The target is a Dabb family protein from Bacillota.

Target sequence: MKIESEVTMTHIVFFKLKESTPENQDQLAAILNKMQGKIDLVHEMEVGKDFLHSDRSFDVALIVRLDKENLDAYQNNALHCACKKEFAPLVDYSKTVDFE

Starting binder: GYYFDSDEDMDEMLAYLERKAEELDKDSEDYKDAQIYIEAYKEHRDANPEDLRNILEILIDILQ

Backbone model:
Amino acid sequence: MKIESEVTMTHIVFFKLKESTPENQDQLAAILNKMQGKIDLVHEMEVGKDFLHSDRSFDVALIVRLDKENLDAYQNNALHCACKKEFAPLVDYSKTVDFE
Amino acid sequence: GYYFDSDEDMDEMLAYLERKAEELDKDSEDYKDAQIYIEAYKEHRDANPEDLRNILEILIDILQ
């Protein structure tokens, strides 16, 4: 019998806004926070707004911790998909890092 | 959060919220956002009830 242990992973998304203003950072953060505490498979969620505004800065970060086996379920979650559609017009591009 | 007694109650609330959304200017951000969450409810109708309830709560916040 094969016993699989749960593996916790961290999913990080860095967002660059089409227009990097404090108001748009607030709006994106507010949309992301609609998911806060609402997706049972998520262990932790943090939303952060950049304050440094350097050449290397993104505008907003989303940090999600969950079991690795649940990443696909998270990506396909109804609320997650809806929030992505809502914030899409604000976002120029994003980059991700996924690690254990 | 909001409590609903049955799936039928949630579907009835969605129908009400659809009517409220159609009262908005179709070019408004609230109209566009409401349509996103209405379609999410419909596309994921078989999702667990908690996900659907969370979508309805967002719609209520948009439209009230």

Every structure and outcome described here is a computed prediction, and none has been checked by experiment.

## Variant 1: E57S

For binding to the target, E57S is predicted to be inconsequential. E57, on the binder's third helix, forms a salt bridge with target K38, while the shorter, neutral serine finds no lasting partner. The bridge seems to be worth little, as is common for charge pairs exposed to water. The starting design remains the parent, the best design so far and the basis for the next variant.

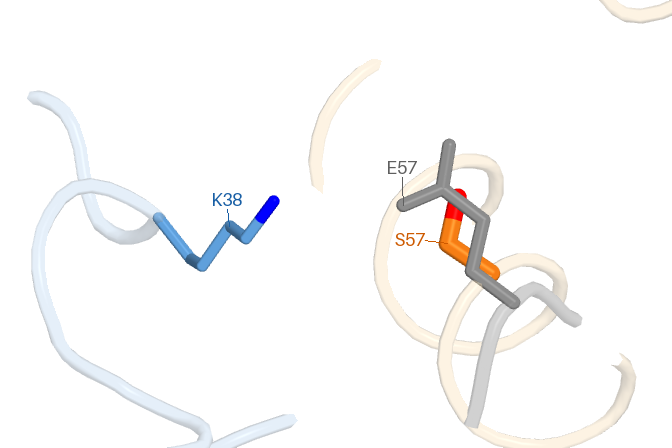
E57S beside target K38, with the old side chain in gray, the new one in orange and the target in blue. Here and below, any dashes link polar atoms that lie close in one sampled model; the text follows the consensus of the predictions, so the two can differ.

## Variant 2: E57K/I58V

The modelled outcome of E57K/I58V is essentially no change in target engagement. The new lysine rests against target K38 without a salt bridge. Next door, binder I58 touches target K34, and the smaller valine touches K38 and L79 as well. Binder Y37 and I55 also meet target L79, but the extra contacts bring no net gain, and neither mutation is kept.

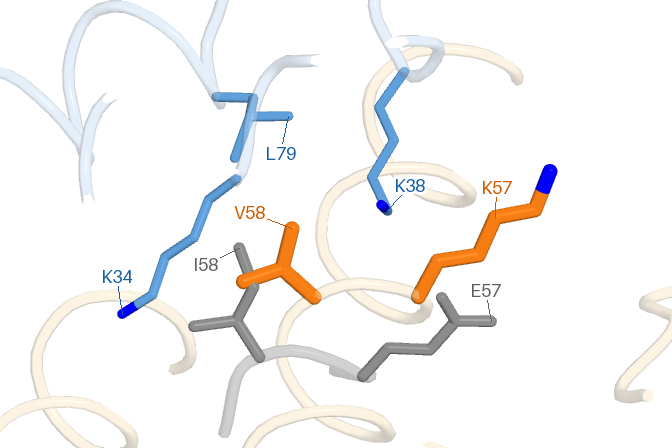
E57K/I58V with target K34, K38 and L79.

## Variant 3: D33S

D33S is favorable for predicted binding. In the parent, D33 on the second helix presses against target E86, putting two negative charges together. Serine makes a hydrogen bond to that same glutamate, so the likely explanation is that a repulsion has become an attraction. This variant becomes the parent.

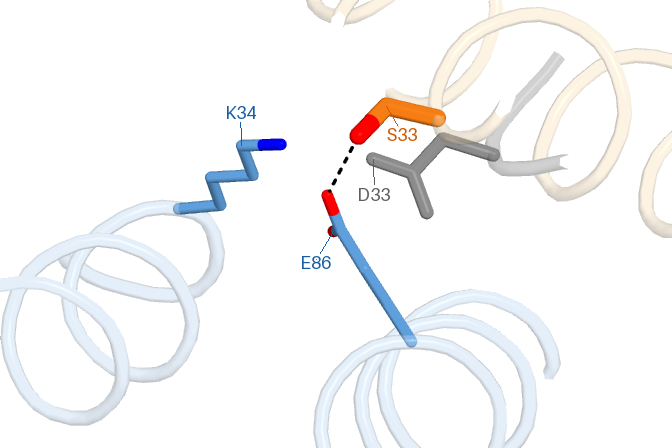
D33S with target K34 and E86.

## Variant 4: Y37F/E50R/E57F

Relative to the parent, Y37F/E50R/E57F is expected to bind about the same. On the second helix, phenylalanine keeps Y37's contact with target A82 and touches K34, but lacks the hydroxyl that bonds to E86. On the third, R50 turns a like-charge pairing with target D40 into a salt bridge, while F57 gives up the bridge to target K38. Gains and losses may cancel, or each may be small. The parent stays.

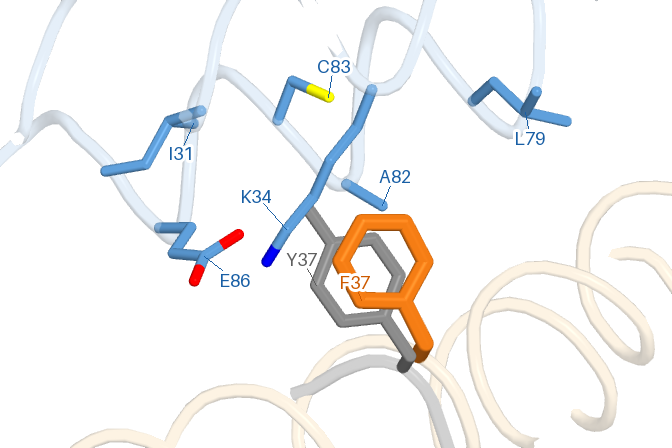
Y37F among target I31, K34, L79, A82, C83 and E86.

## Variant 5: S33H/Y37A

With S33H/Y37A, the complex is predicted to form far less readily. The binder can no longer be placed reliably, so there are no new contacts to read. Alanine removes the ring that lies on target A82 and E86, and histidine puts bulk where serine bonds to E86. Either could be responsible, and both are dropped.

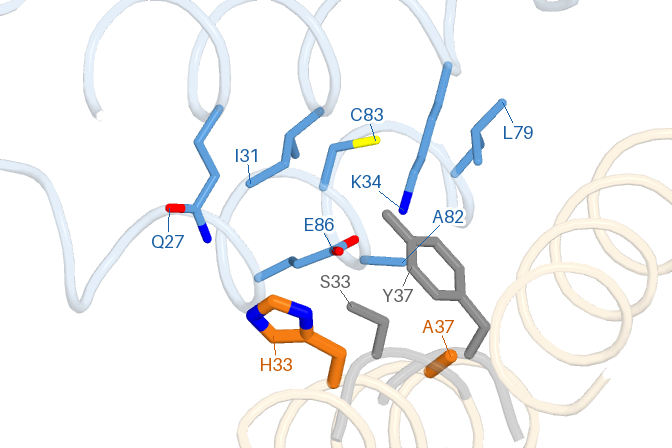
S33H/Y37A with nearby target residues, including K34, A82 and E86.

## Variant 6: H44Y/E57S/I58V

For predicted binding, H44Y/E57S/I58V is beneficial. H44 on the binder's second helix touches target A78, and the longer tyrosine reaches C81 too. Binder S57 replaces the salt bridge to target K38 with a hydrogen bond, while V58 adds K38 to its position's contacts with target K34 and L79. Binder Y37 also settles against those last two residues, although I36 leaves target K85.

The helices may now fit the target's nonpolar surface more closely, but the gain cannot be assigned to one mutation. All three carry forward.

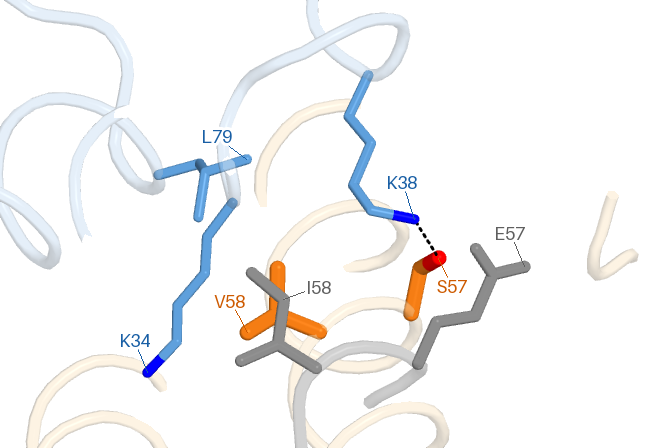
E57S/I58V with target K34, K38 and L79.

## Variant 7: P49E

The computed outcome of P49E is no real change in engagement. Neither proline nor glutamate holds a contact with the target from this spot on the third helix. New contacts nearby, binder E50 with target D40 and binder S57 with target K38, make no evident difference. The parent keeps its proline.

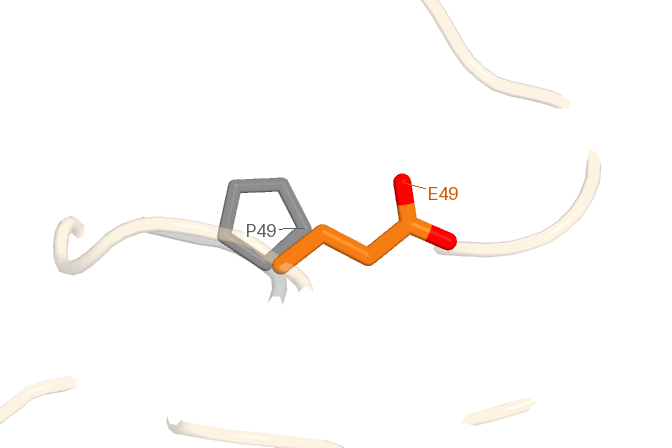
P49E, with no target residue near enough to show.

## Variant 8: E43W

E43W is strongly unfavorable for modelled binding. E43, on the binder's second helix, forms a salt bridge with target K85. Tryptophan removes the charge and, for all its size, finds no stable contact in return. This bridge appears to matter much more than the one from binder position 57, although the bulky ring may carry a cost of its own. E43 stays.

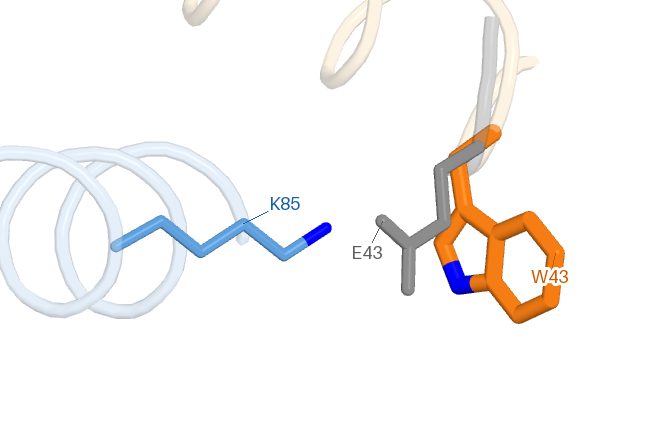
E43W beside target K85.

## Variant 9: S33D/Y37E/E43G

Compared with the parent, S33D/Y37E/E43G is expected to bind far worse. No dependable bound arrangement emerges, but the parent's contacts suggest why. Two acids replace the binder's hydrogen-bond partners for target E86, and the ring that covers target K34, L79, A82 and C83 is gone. Glycine also removes the bridge to target K85 and tends to weaken helices. The variant is discarded.

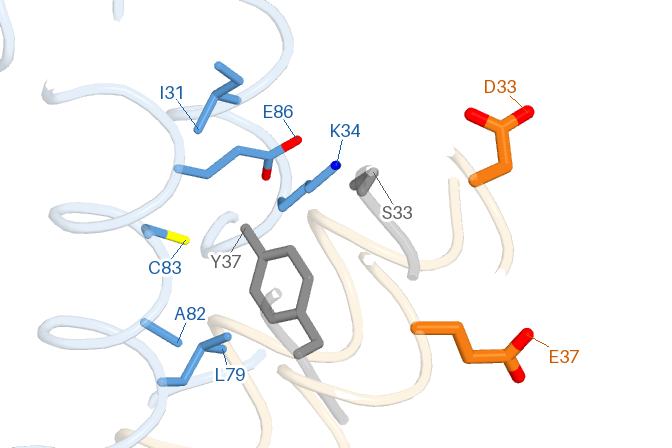
S33D/Y37E laid onto the parent's pose, near target K34, L79, A82 and E86.

## Variant 10: G1S/E29R/N54D

After G1S/E29R/N54D, the modelled complex forms about as readily as before. The binder's first residue stays clear of the target, and R29 on the second helix leans on target Q27, which E29 only grazes. On the third helix, N54 touches target K38 and L79 and donates a hydrogen bond to K38's backbone. Aspartate retains only L79. That bond seems dispensable, or its loss is offset, and the parent is unchanged.

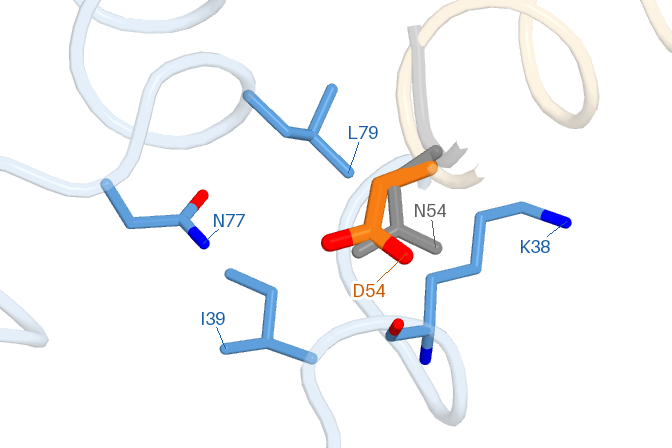
N54D with target K38, I39, N77 and L79.

## Variant 11: S33R/Y37E/V58I

For binding to the target, S33R/Y37E/V58I is predicted to be very harmful. The binder docks differently: R33 lands on target L41, E37 moves to target N77 and A78, and I58 has no consistent partner. The hydrogen bonds from binder positions 33 and 37 to target E86 disappear. Replacing the central ring with an acid is a plausible cause, though it is not tested alone. None of the mutations is kept.

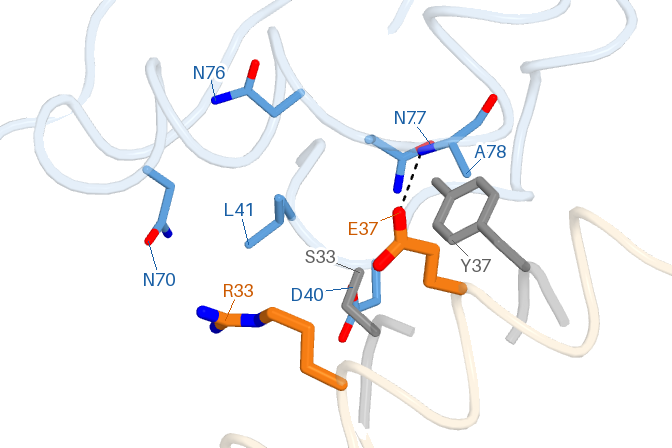
S33R/Y37E with the parent laid onto the new pose, near target L41, N77 and A78.

## Variant 12: G1S/E29R

The predicted result of G1S/E29R is unchanged engagement. Binder S1 again contacts nothing on the target, while R29 rests on target Q27 and forms a salt bridge with E23. Elsewhere, some contacts with target A78, L79 and A82 slip away, perhaps offsetting the new bridge. The parent stands.

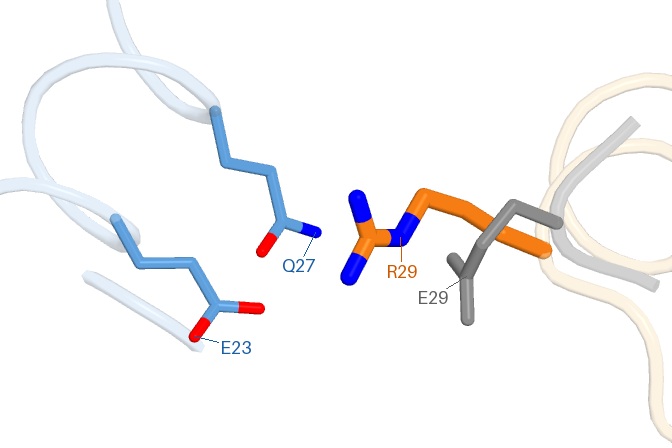
E29R with target E23 and Q27.

## Variant 13: E29Y/N54E

E29Y/N54E is favorable for computed binding. Where binder E29 hardly reaches target Q27, tyrosine lies against it and hydrogen-bonds to Q27, K34 and E86, helped by a hydroxyl that can both donate and accept. Binder E54 loses asparagine's backbone bond but keeps target K38 and L79, adds I39 and hydrogen-bonds to N77. The like-charge pairing of binder E50 with target D40 also goes away.

Both new side chains seem to profit from longer reach, and they enter the parent together.

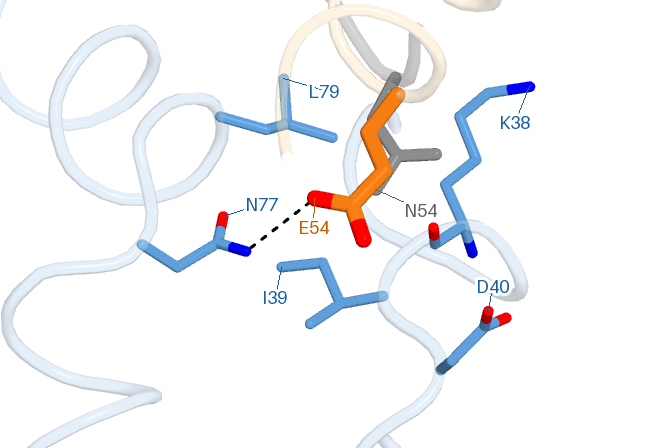
N54E with target K38, I39, D40, N77 and L79.

## Variant 14: E54D

Relative to this new parent, E54D is predicted to bind far worse. Aspartate has the same charge but is one carbon shorter, and it holds only target L79, losing K38, I39 and N77. Binder Y29 also loses its bond to target K34. Charge alone is apparently not enough here. Aspartate is tolerated in variant 10, but there it replaces asparagine, which is similarly short. E54 stays.

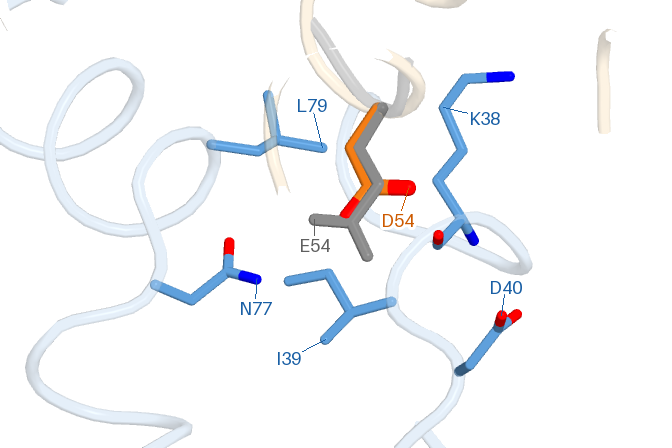
E54D with target K38, I39, D40, N77 and L79.

## Variant 15: D7L/Y29R/E54D

With D7L/Y29R/E54D, the complex is expected to form less readily. Position 7, on the binder's first helix, is out of contact either way. R29 still touches target Q27 but lacks tyrosine's hydrogen bonds, and D54 again holds only target L79. The contacts do not explain why the loss is milder than with E54D alone. The parent is retained.

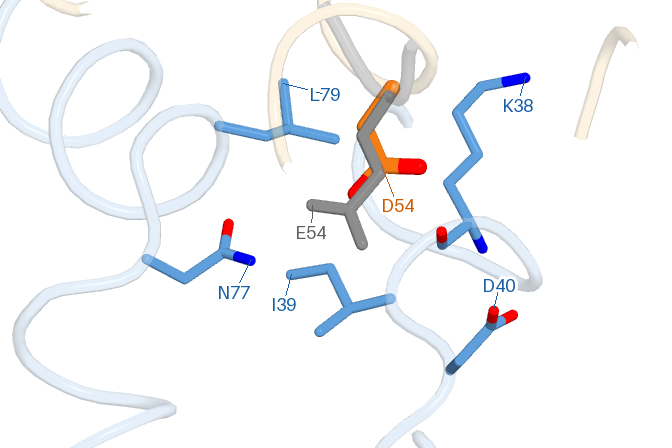
The E54D mutation of this variant, near target K38, I39, N77 and L79.

## Variant 16: E50Q/E54D

For modelled binding, E50Q/E54D is very harmful. Binder E50 has no regular partner in the parent, whereas glutamine touches target N77 and A78 and bonds to the backbone of N76 and A78. Binder D54 touches target K38 and L79 but still misses I39 and N77. The new bonds apparently cannot make up for the shorter acid, and both mutations are dropped.

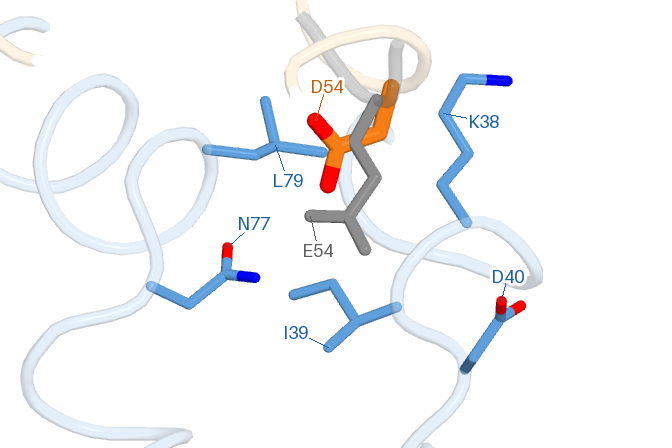
E54D in this variant, beside target K38, I39, N77 and L79.

## Variant 17: E54R

The predicted outcome of E54R is a large loss of engagement. Arginine stays against target K38 and gains a salt bridge with D40, but abandons I39, L79 and N77. Binder D51 loses contact with target N77 too, and binder Y29 loses its bond to target K34. Length alone does not seem to suffice either, so the parent keeps its glutamate.

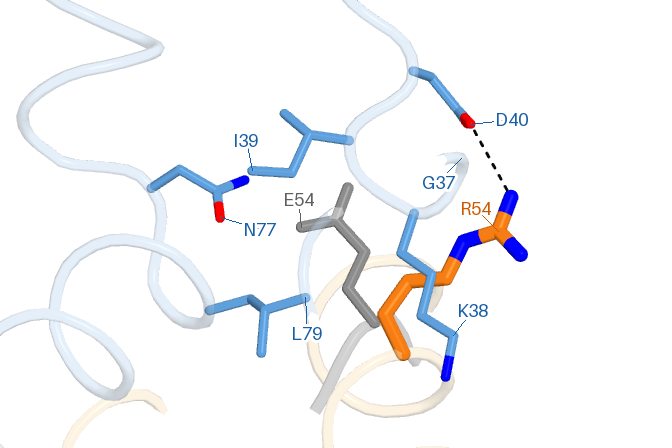
E54R with target G37, K38, I39, D40, N77 and L79.

## Variant 18: S33Q/E54W/V58Q

Next to the parent, S33Q/E54W/V58Q is expected to bind far worse. Its placement on the target is too uncertain to interpret. All three side chains grow, which may disturb serine's bonds to target K34 and E86, crowd glutamate's site by target I39 and N77, and push a polar amide against target L79. Their effects cannot be separated, and none carries forward.

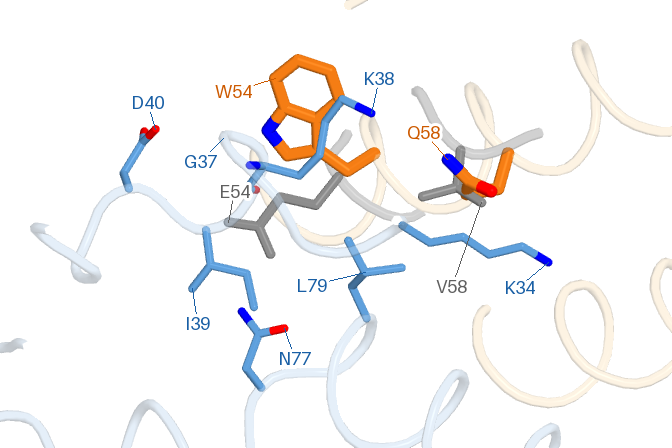
E54W/V58Q with target residues including K34, K38, I39, N77 and L79.

## Variant 19: Y37R/E43Y/Y44F

After Y37R/E43Y/Y44F, the computed complex forms far less readily. Again, no trustworthy pose appears. Arginine brings a charge to the largely nonpolar patch around target L79, A82 and C83, and Y43 cannot form a salt bridge with target K85. Y44F removes only a hydroxyl, though its share of the loss is unknown. The parent stays.

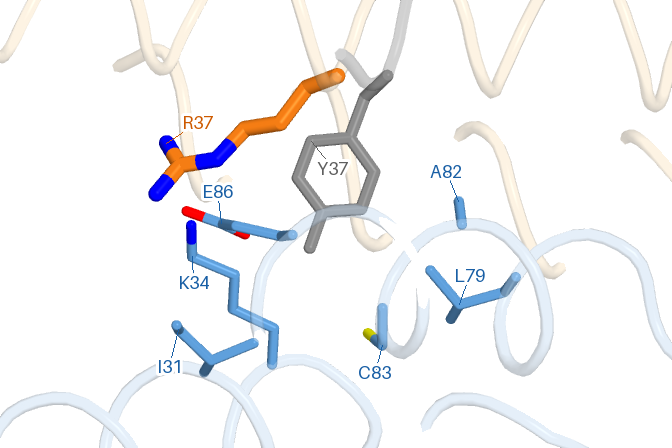
Y37R laid onto the parent's pose, near target K34, L79, A82, C83 and E86.

## What the target wants

The best design is variant 13, which carries E29Y/D33S/H44Y/N54E/E57S/I58V and is predicted to bind far better than the starting binder, with a confidently modelled interface.

Final binder: GYYFDSDEDMDEMLAYLERKAEELDKDSYDYKSAQIYIEAYKEYRDANPEDLREILSVLIDILQ

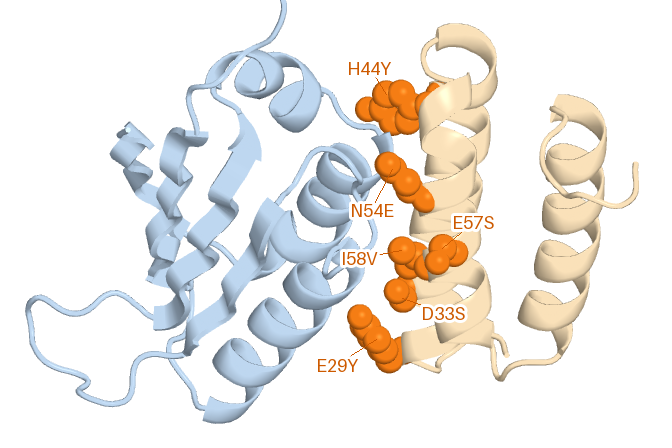
The final complex, with the target in pale blue, the binder in pale orange and the mutated side chains as orange spheres.

On the binder's second helix, the predictions favor an aromatic ring at position 37, where tyrosine covers target K34, L79, A82, C83 and E86. Phenylalanine is tolerated in one combination, while every variant without the ring fares far worse, always alongside other mutations. Neutral hydrogen-bonding side chains, serine at 33 and tyrosine at 29, suit the target's K34 and E86. Glutamate at 43 pairs with target K85, and tyrosine at 44 spans target A78 and C81.

On the third helix, the clearest preference is for glutamate at 54, which reaches target I39 and accepts a hydrogen bond from N77. Nonpolar I55 and V58 lie against target L79, while the untested D51 and D61 meet target A78 and K38, respectively. Binder positions 1, 49 and 57 appear forgiving.

The predictions argue against an acid at 33 beside target E86, losing the ring at 37 or the glutamate at 43, and shortening or reversing the charge of the side chain at 54. In these variants, new polar contacts elsewhere do not make up for such losses.